An antibody Fv against D-fructose-6-phosphate amidotransferase

Let us begin with the surface this antibody covered: a mostly helical patch on D-fructose-6-phosphate amidotransferase from Pseudomonadota. It offered a tyrosine ring, a glutamate, and a spread of glutamine, lysine, serine and threonine side chains.

The target sequence: MSAYIFAEIDVFDKEQYKAYQEKTPETIKKYGGRFIVRGGNPEILEGQLDSKRMVVIEFQDKKAAQKWYYSEEYQSILTIRQSASKGRMFLLEGV

The starting heavy and light variable domains: VH: EVKLVESGPELKKPGETVKISCKASGFTYEFYFMNWVKQAPGKGLKWMGWIVTGLGTTTYADDFKGRFAFSLETSASTAYLQINNLKNEDTATYFCARSLPGEGYFDYWGQGTTLTVSS VL: DIVMTQAPATLSVTPGDRVSLSCRASQSVYKFLYWYQQKSHESPRLLLKYRSELASGIPSRFSGSGSGSDFTLTINSVEPEDVGMYYCQNYYGGRATFGGGTKLEIK

Modelled complex:
Amino acid sequence: MSAYIFAEIDVFDKEQYKAYQEKTPETIKKYGGRFIVRGGNPEILEGQLDSKRMVVIEFQDKKAAQKWYYSEEYQSILTIRQSASKGRMFLLEGV
Amino acid sequence: EVKLVESGPELKKPGETVKISCKASGFTYEFYFMNWVKQAPGKGLKWMGWIVTGLGTTTYADDFKGRFAFSLETSASTAYLQINNLKNEDTATYFCARSLPGEGYFDYWGQGTTLTVSS
Amino acid sequence: DIVMTQAPATLSVTPGDRVSLSCRASQSVYKFLYWYQQKSHESPRLLLKYRSELASGIPSRFSGSGSGSDFTLTINSVEPEDVGMYYCQNYYGGRATFGGGTKLEIK
């Protein structure tokens, strides 16, 4: 089953966040992931949305997504994202 | 009552190998980092790297790439530090310490394993 | 590589003194700065996380301040049991680095 990393992100330091954006694709590709949504320009249909930026990353399975997230490569840039933005991230199983 | 319990003191000669264990209990996280920290006698703390429980992937600090290996025995909730081709400068206390992803601090520590390497 | 510099190397005080320990990073570590206490022959104990947040069970006489690359641990009124080593630690680039430590001792 495909797996998805879903992130809701509110960027407050655009220059620092850009450094994260530039480094992230290589880490994702190494573990077989691909962006499905990168920014997303969300439109609110119902409810409230805390963040202006949405990210969805597809992986072959849940294990691949976990290997990416806990990897040296991603962990080395994770603090850049956390220093430049607020949000939440979670892992979902596909159908 | 999170606990990290390390194996007992070791006395070794140069060229030998040592394997230090760290058994974790009292928490149920599927994935976390088990870190290793070296403290030579009278010296400060030096981070050696981590291993991801549940996955087994490792990261080593630059000074510890080579003779040092982290491993897991998941069924026993135990992490290992192996040091090959021991040198006199490996004489130190070795701590295991837990961290969670994205946090970066070490909230629970083992009691330390004293290793003495001498001729 | 981030260099963490702690000062002073040794601090001799009288019980009741208010004391401050310095930790400086060679570059910004943002909020990822932590403090530990290590008493003689013991494991380190987490004191503060994210520059100033008290860890569980830590007395309120300990406090932290600073930002970016310049940080301070303050002990508002030193007690005899506070003797030991104090280490700062950053987390940057997926890696942890400790400072050299400050020894706190009673005169």
């Amino acid at each position: 089953m495909s797996a998805y990393i879903f992130a809701e992100i509110d960027v407050f330091d655009k220059e620092q966040y850009k450094a994260y954006q530039e480094k992230t694709p290589e880490t994702i590709k190494k573990y077989g992931g691909r962006f499905i949504v990168r920014g997303g320009n969300p439109e609110i249909l119902e409810g409230q949305l805390d963040s202006k930026r949405m990210v969805v990353i597809e992986f072959q399975d849940k294990k691949a997504a976990q290997k990416w997230y806990y990897s040296e490569e991603y962990q080395s840039i994770l603090t850049i994202r956390q220093s430049a933005s607020k949000g939440r991230m979670f892992l979902l199983e596909g159908v | 009552e999170v606990k990290l319990v390390e194996s007992g003191p070791e006395l070794k000669k140069p060229g030998e190998t040592v394997k230090i264990s760290c058994k974790a209990s009292g928490f149920t996280y599927e994935f976390y980092f088990m870190n290793w920290v070296k403290q030579a006698p009278g010296k400060g703390l030096k981070w050696m790297g981590w291993i991801v429980t549940g996955l087994g992937t490792t990261t080593y600090a630059d000074d510890f790439k080579g003779r040092f290996a982290f491993s897991l025995e998941t069924s026993a909730s135990t992490a290992y530090l192996q040091i090959n081709n021991l040198k006199n400068e490996d004489t130190a206390t070795y701590f295991c310490a837990r961290s969670l992803p994205g946090e970066g601090y070490f909230d629970y520590w083992g009691q330390g394993t004293t290793l003495t390497v001498s001729s | 590589d981030i260099v963490m510099t702690q000062a002073p190397a040794t601090l001799s005080v009288t019980p009741g003194d208010r004391v401050s320990l310095s930790c400086r990073a060679s570059q910004s570590v943002y909020k990822f700065l932590y403090w530990y206490q290590q008493k003689s022959h013991e494991s380190p104990r987490l004191l503060l996380k994210y520059r100033s947040e008290l860890a569980s069970g830590i007395p309120s006489r300990f406090s932290g301040s600073g930002s970016g690359s310049d940080f301070t641990l303050t002990i508002n009124s030193v007690e005899p049991e506070d003797v030991g080593m104090y280490y700062c630690q950053n987390y940057y680039g997926g890696r942890a680095t400790f400072g050299g430590g400050t020894k706190l001792e009673i005169k």

Numbering runs sequentially along each chain, without an antibody numbering scheme. Every structure and binding outcome here was predicted by computation, and none came from an assay. Each design was made from, and compared with, the best one so far, which I will call the parent sequence.

1. We start with heavy P101A, in CDR-H3, where the proline rested against target Y70. In this mutant, predicted target binding was enhanced, and it became the parent sequence. Alanine kept the Y70 contact, while target Q75 gained packing from heavy W50 and lost a hydrogen bond from light Y91. Removing the proline ring may have let the loop settle more comfortably.

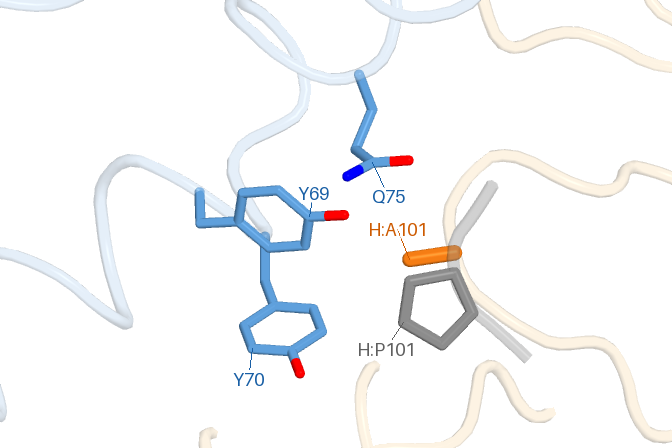
Heavy P101A is shown with the old side chain in gray, the new one in orange, and target Y69, Y70 and Q75 in blue. Dashes in these pictures mark polar contacts in a single prediction; only those that persist from model to model count as bonds in the text.

2. Next door, heavy G102P replaced a glycine that only grazed target Q75, L78, T79 and Q82. Predicted affinity after the mutation was essentially unchanged, and the parent sequence stayed. The proline and light F32 both met target Q82, and the CDR-L3 backbone gained hydrogen bonds, but light Y30 stopped packing against target Q16. Perhaps these changes offset one another.

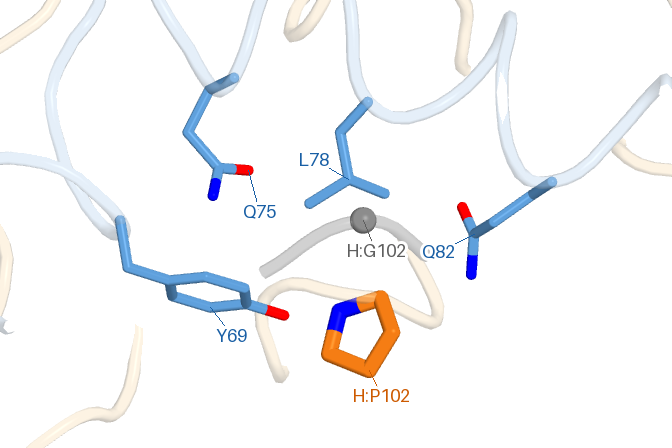
Heavy G102P is shown with target Y69, Q75, L78 and Q82.

3. Now take heavy A101F with light F32Q/G93S. The alanine had contacted target Y70, the phenylalanine had leaned on T79, and the glycine had brushed S76 and T79. Computed affinity turned out far lower, and the design was dropped. Light Q32 and S93 made hydrogen bonds to the target, yet heavy F101 scarcely reached Y70, and heavy L55 lost target Q66. The polar gains probably could not repay the lost packing, though no single mutation can be blamed.

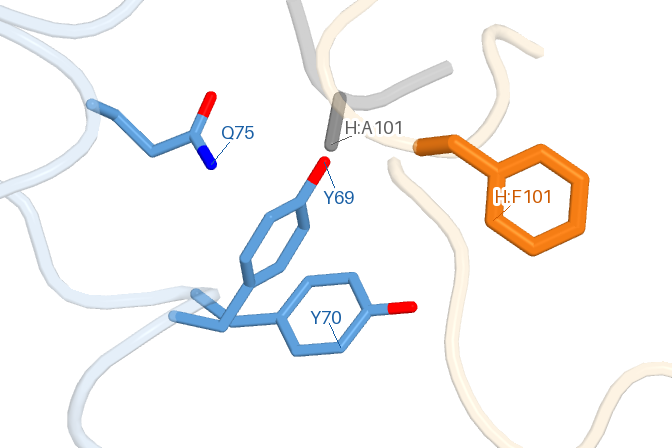
Heavy A101F is shown with target Y69, Y70 and Q75.

4. Light Y30N/G93N/G94H changed a tyrosine lying against target Q16 and S83, and two glycines skimming the helix around S76. The prediction here was flat binding, so the parent sequence remained. Light N30 kept only S83 and N93 hardly engaged, while H94 settled against target E72, Q75 and S76. Light R95 lost its salt bridge to E72 as heavy T59 gained a hydrogen bond there. New contacts plausibly compensated for old ones.

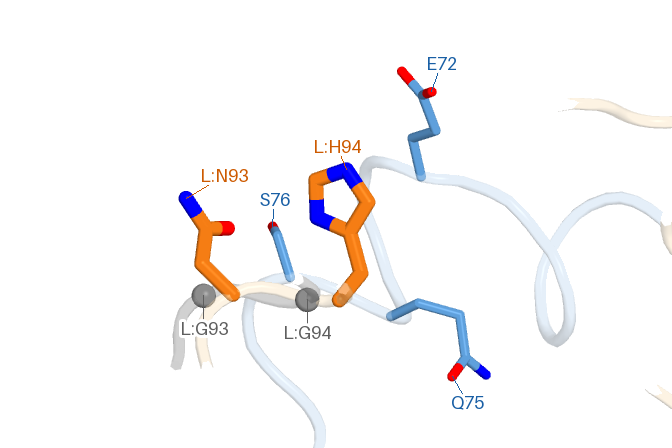
Light G93N/G94H is shown with target E72, Q75 and S76.

5. Heavy F31L came with light F32Y/G93F. Heavy F31 had covered target Q66 and Y70, light F32 had met T79, and light G93 had made only glancing contact. This variant's modelled binding was weaker than that of the parent sequence, and it was set aside. Leucine and tyrosine kept the old partners, the tyrosine added a hydrogen bond to target Q82, and light F93 found little to touch. The contacts did not explain the loss.

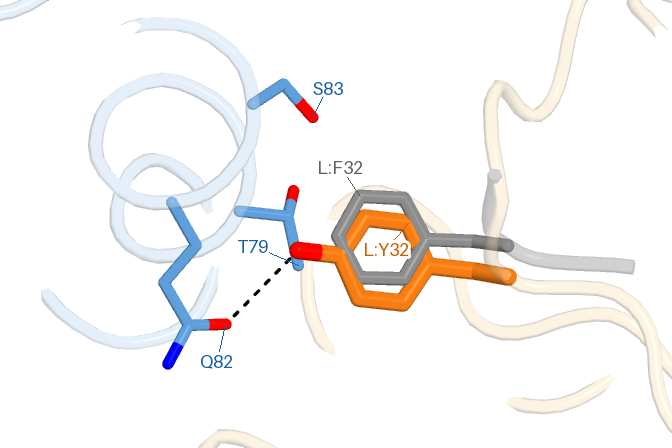
Light F32Y is shown with target T79, Q82 and S83.

6. Heavy F33H exchanged a CDR-H1 ring that sat against both target Y70 and Q75. The mutant's predicted binding was diminished, so phenylalanine stayed. Histidine held Q75 but let go of Y70. A smaller, more polar ring was probably a poorer partner for that tyrosine.

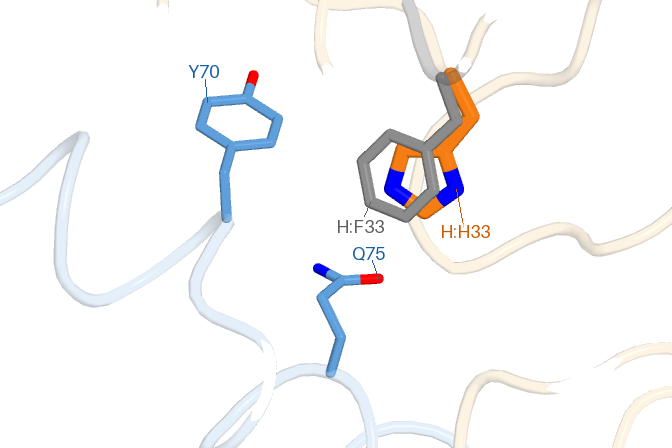
Heavy F33H is shown with target Y70 and Q75.

7. Heavy A101V returned to the alanine beside target Y70. Expected affinity after this mutation was reduced, and alanine was retained. Valine still touched Y70, but heavy F33 no longer did. Valine branches right next to the backbone, which may have disturbed the packing around the target's ring.

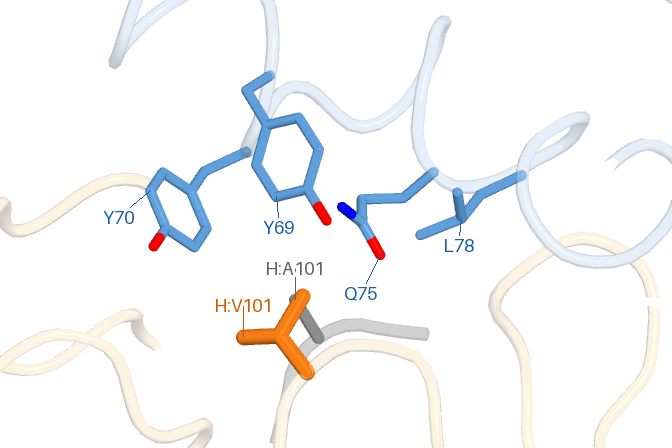
Heavy A101V is shown with target Y69, Y70, Q75 and L78.

8. Consider light Y30P/K31E/G93D. The tyrosine had spanned target Q16 and S83, while the lysine had grazed Q82 and the glycine S76 and T79. Predicted affinity came out lower, and none was kept. Light E31 hydrogen-bonded to target S83, but P30 and D93 made only faint contact. Losing the tyrosine's packing was a plausible cause, although the added negative charge could also have mattered.

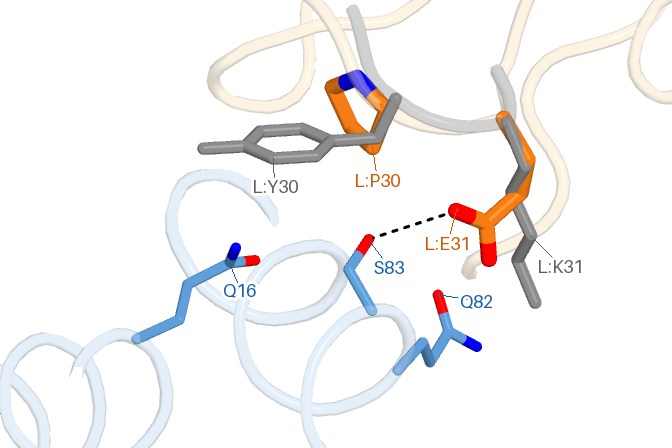
Light Y30P/K31E is shown with target Q16, Q82 and S83.

9. Heavy G102E was combined with light Y30H/Y91L. The glycine had lain loosely along the target helix, light Y30 against target Q16 and S83, and light Y91 against T79. The computed call was that binding went down, leaving the parent sequence in place. Leucine kept T79, histidine kept only S83, and glutamate barely reached Y69 and Q82. An unpaired charge or the lost Q16 contact may have been responsible.

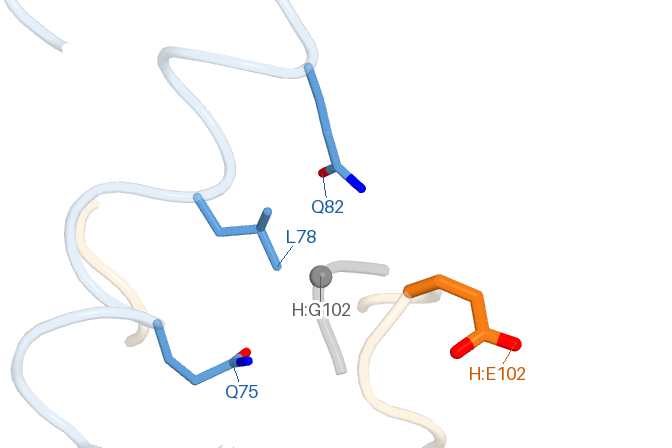
Heavy G102E is shown with target Q75, L78 and Q82.

10. Heavy V52I/L55M came with light R95G. Both heavy residues had touched target Y70, the leucine also Q66, and the arginine had formed a salt bridge with target E72. This variant was predicted to bind more weakly than the parent sequence and was discarded. The heavy replacements kept their partners, with methionine adding target K67. However, E72 lost both the salt bridge and packing from heavy T59, which may have outweighed the gains elsewhere.

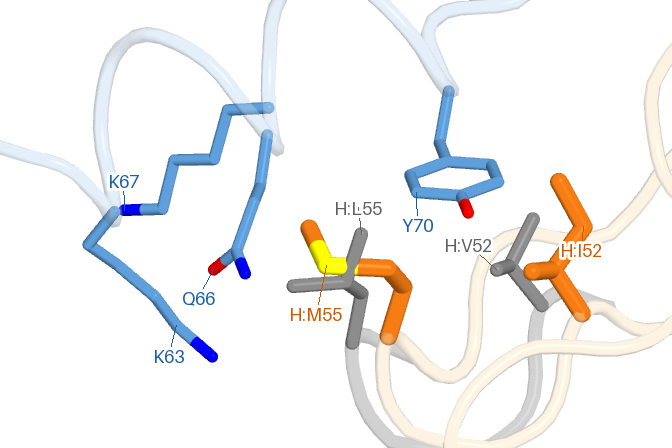
Heavy V52I/L55M is shown with target K63, Q66, K67 and Y70.

11. Heavy A101N put an amide in place of the methyl group touching target Y70. Predicted binding in the mutant was preserved, and the parent sequence kept alanine. Asparagine contacted Y69 and Y70 and hydrogen-bonded to Y69. So there appeared to be room for more than alanine, although the cost of stripping water from the amide may have cancelled the benefit.

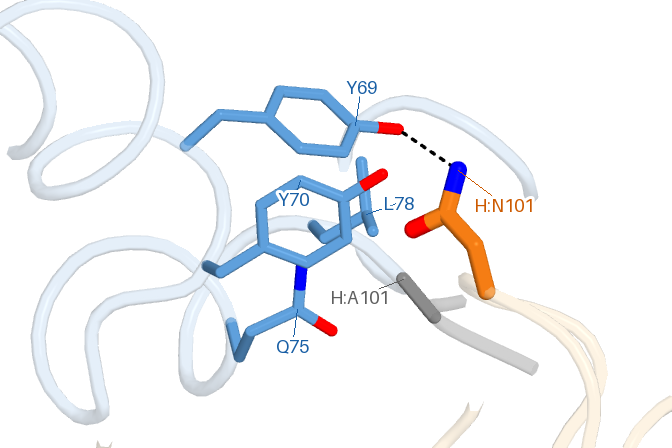
Heavy A101N is shown with target Y69, Y70, Q75 and L78.

12. Light G93L changed just the glycine that skimmed target S76 and T79. Modelled affinity afterward was about the same, and the mutation was not carried forward. Leucine reached target I80, but that hydrophobic contact apparently brought little net benefit from this position.

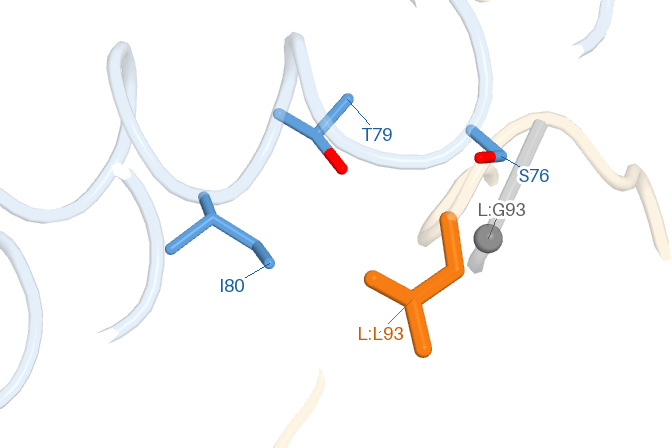
Light G93L is shown with target S76, T79 and I80.

13. Light Y92W replaced a CDR-L3 tyrosine that had no consistent contact with the target. Predicted affinity turned out higher, and this became the parent sequence. Tryptophan lay across target T79, I80 and S83, and light F32 gained contact with Q82. The larger ring system probably covered helical surface that tyrosine had left open.

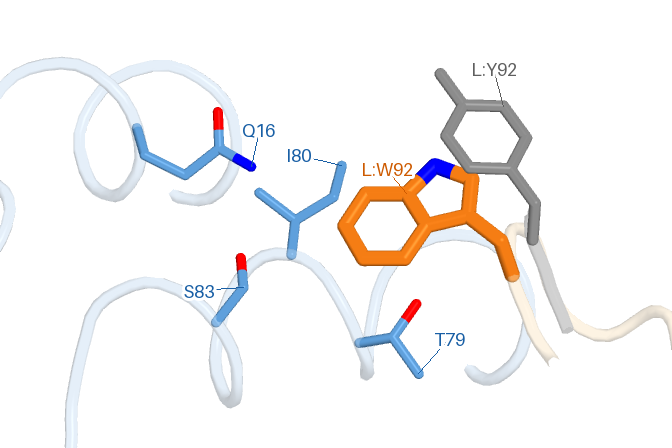
Light Y92W is shown with target Q16, T79, I80 and S83.

14. Light Y30L removed a tyrosine that, in this parent sequence, hydrogen-bonded to target Q16 and rested on S83. The prediction was that binding went down, so tyrosine stayed. Leucine hardly reached either residue, and light W92 lost S83 while light F32 lost Q82. The tyrosine seemed to support its aromatic neighbours as well as supplying a hydroxyl.

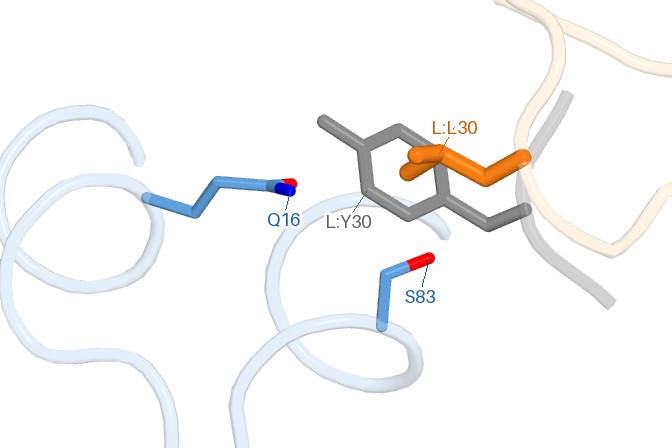
Light Y30L is shown with target Q16 and S83.

15. Heavy T57I/S99T/E103Q changed a CDR-H2 threonine that brushed target Y70 and two CDR-H3 residues without stable target contacts. This variant's predicted binding was stronger than that of the parent sequence, and all three mutations were kept. Isoleucine packed against Y70, while heavy T99 and Q103 still lacked steady partners. Backbone hydrogen bonds appeared from heavy G102 to target Q82 and from light G94 to target Q75. Added hydrophobic cover for Y70 was a plausible reason, but no design isolated it.

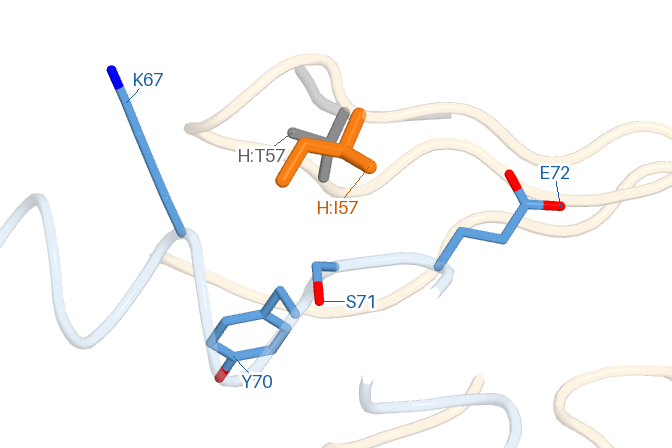
Heavy T57I is shown with target K67, Y70, S71 and E72.

That last design was the best overall, carrying heavy T57I/S99T/P101A/E103Q and light Y92W. Its predicted binding was far better than that of the starting antibody, and its interface was modelled with confidence.

The final sequence: VH: EVKLVESGPELKKPGETVKISCKASGFTYEFYFMNWVKQAPGKGLKWMGWIVTGLGITTYADDFKGRFAFSLETSASTAYLQINNLKNEDTATYFCARTLAGQGYFDYWGQGTTLTVSS VL: DIVMTQAPATLSVTPGDRVSLSCRASQSVYKFLYWYQQKSHESPRLLLKYRSELASGIPSRFSGSGSGSDFTLTINSVEPEDVGMYYCQNYWGGRATFGGGTKLEIK

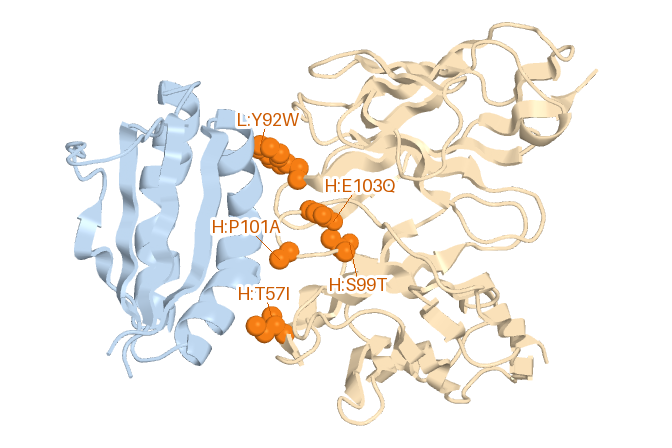
The whole final complex is shown with the target in pale blue, the binder in pale orange, and side chains that differ from the start as orange spheres.

So what did this target want from a binder? The predictions favored aromatic and aliphatic side chains around target Y70, supplied by heavy F31, F33, V52, L55, I57 and A101. At heavy 101, alanine beat proline and valine, and asparagine did about as well as alanine. Farther along the helix, they favored light-chain aromatics: W92 across target T79, I80 and S83, F32 and Y91 on T79, and Y30 reaching Q16. Light R95 supplied a positive partner for target E72, while glycines at heavy 102 and light 94 bonded through their backbones.

The predictions argued most directly against histidine at heavy 33, valine at heavy 101 and leucine at light 30. Less certainly, because the mutations came in groups, they discouraged a bulky ring at heavy 101, new acidic residues at the interface, removing light R95, and giving up established packing for extra hydrogen bonds.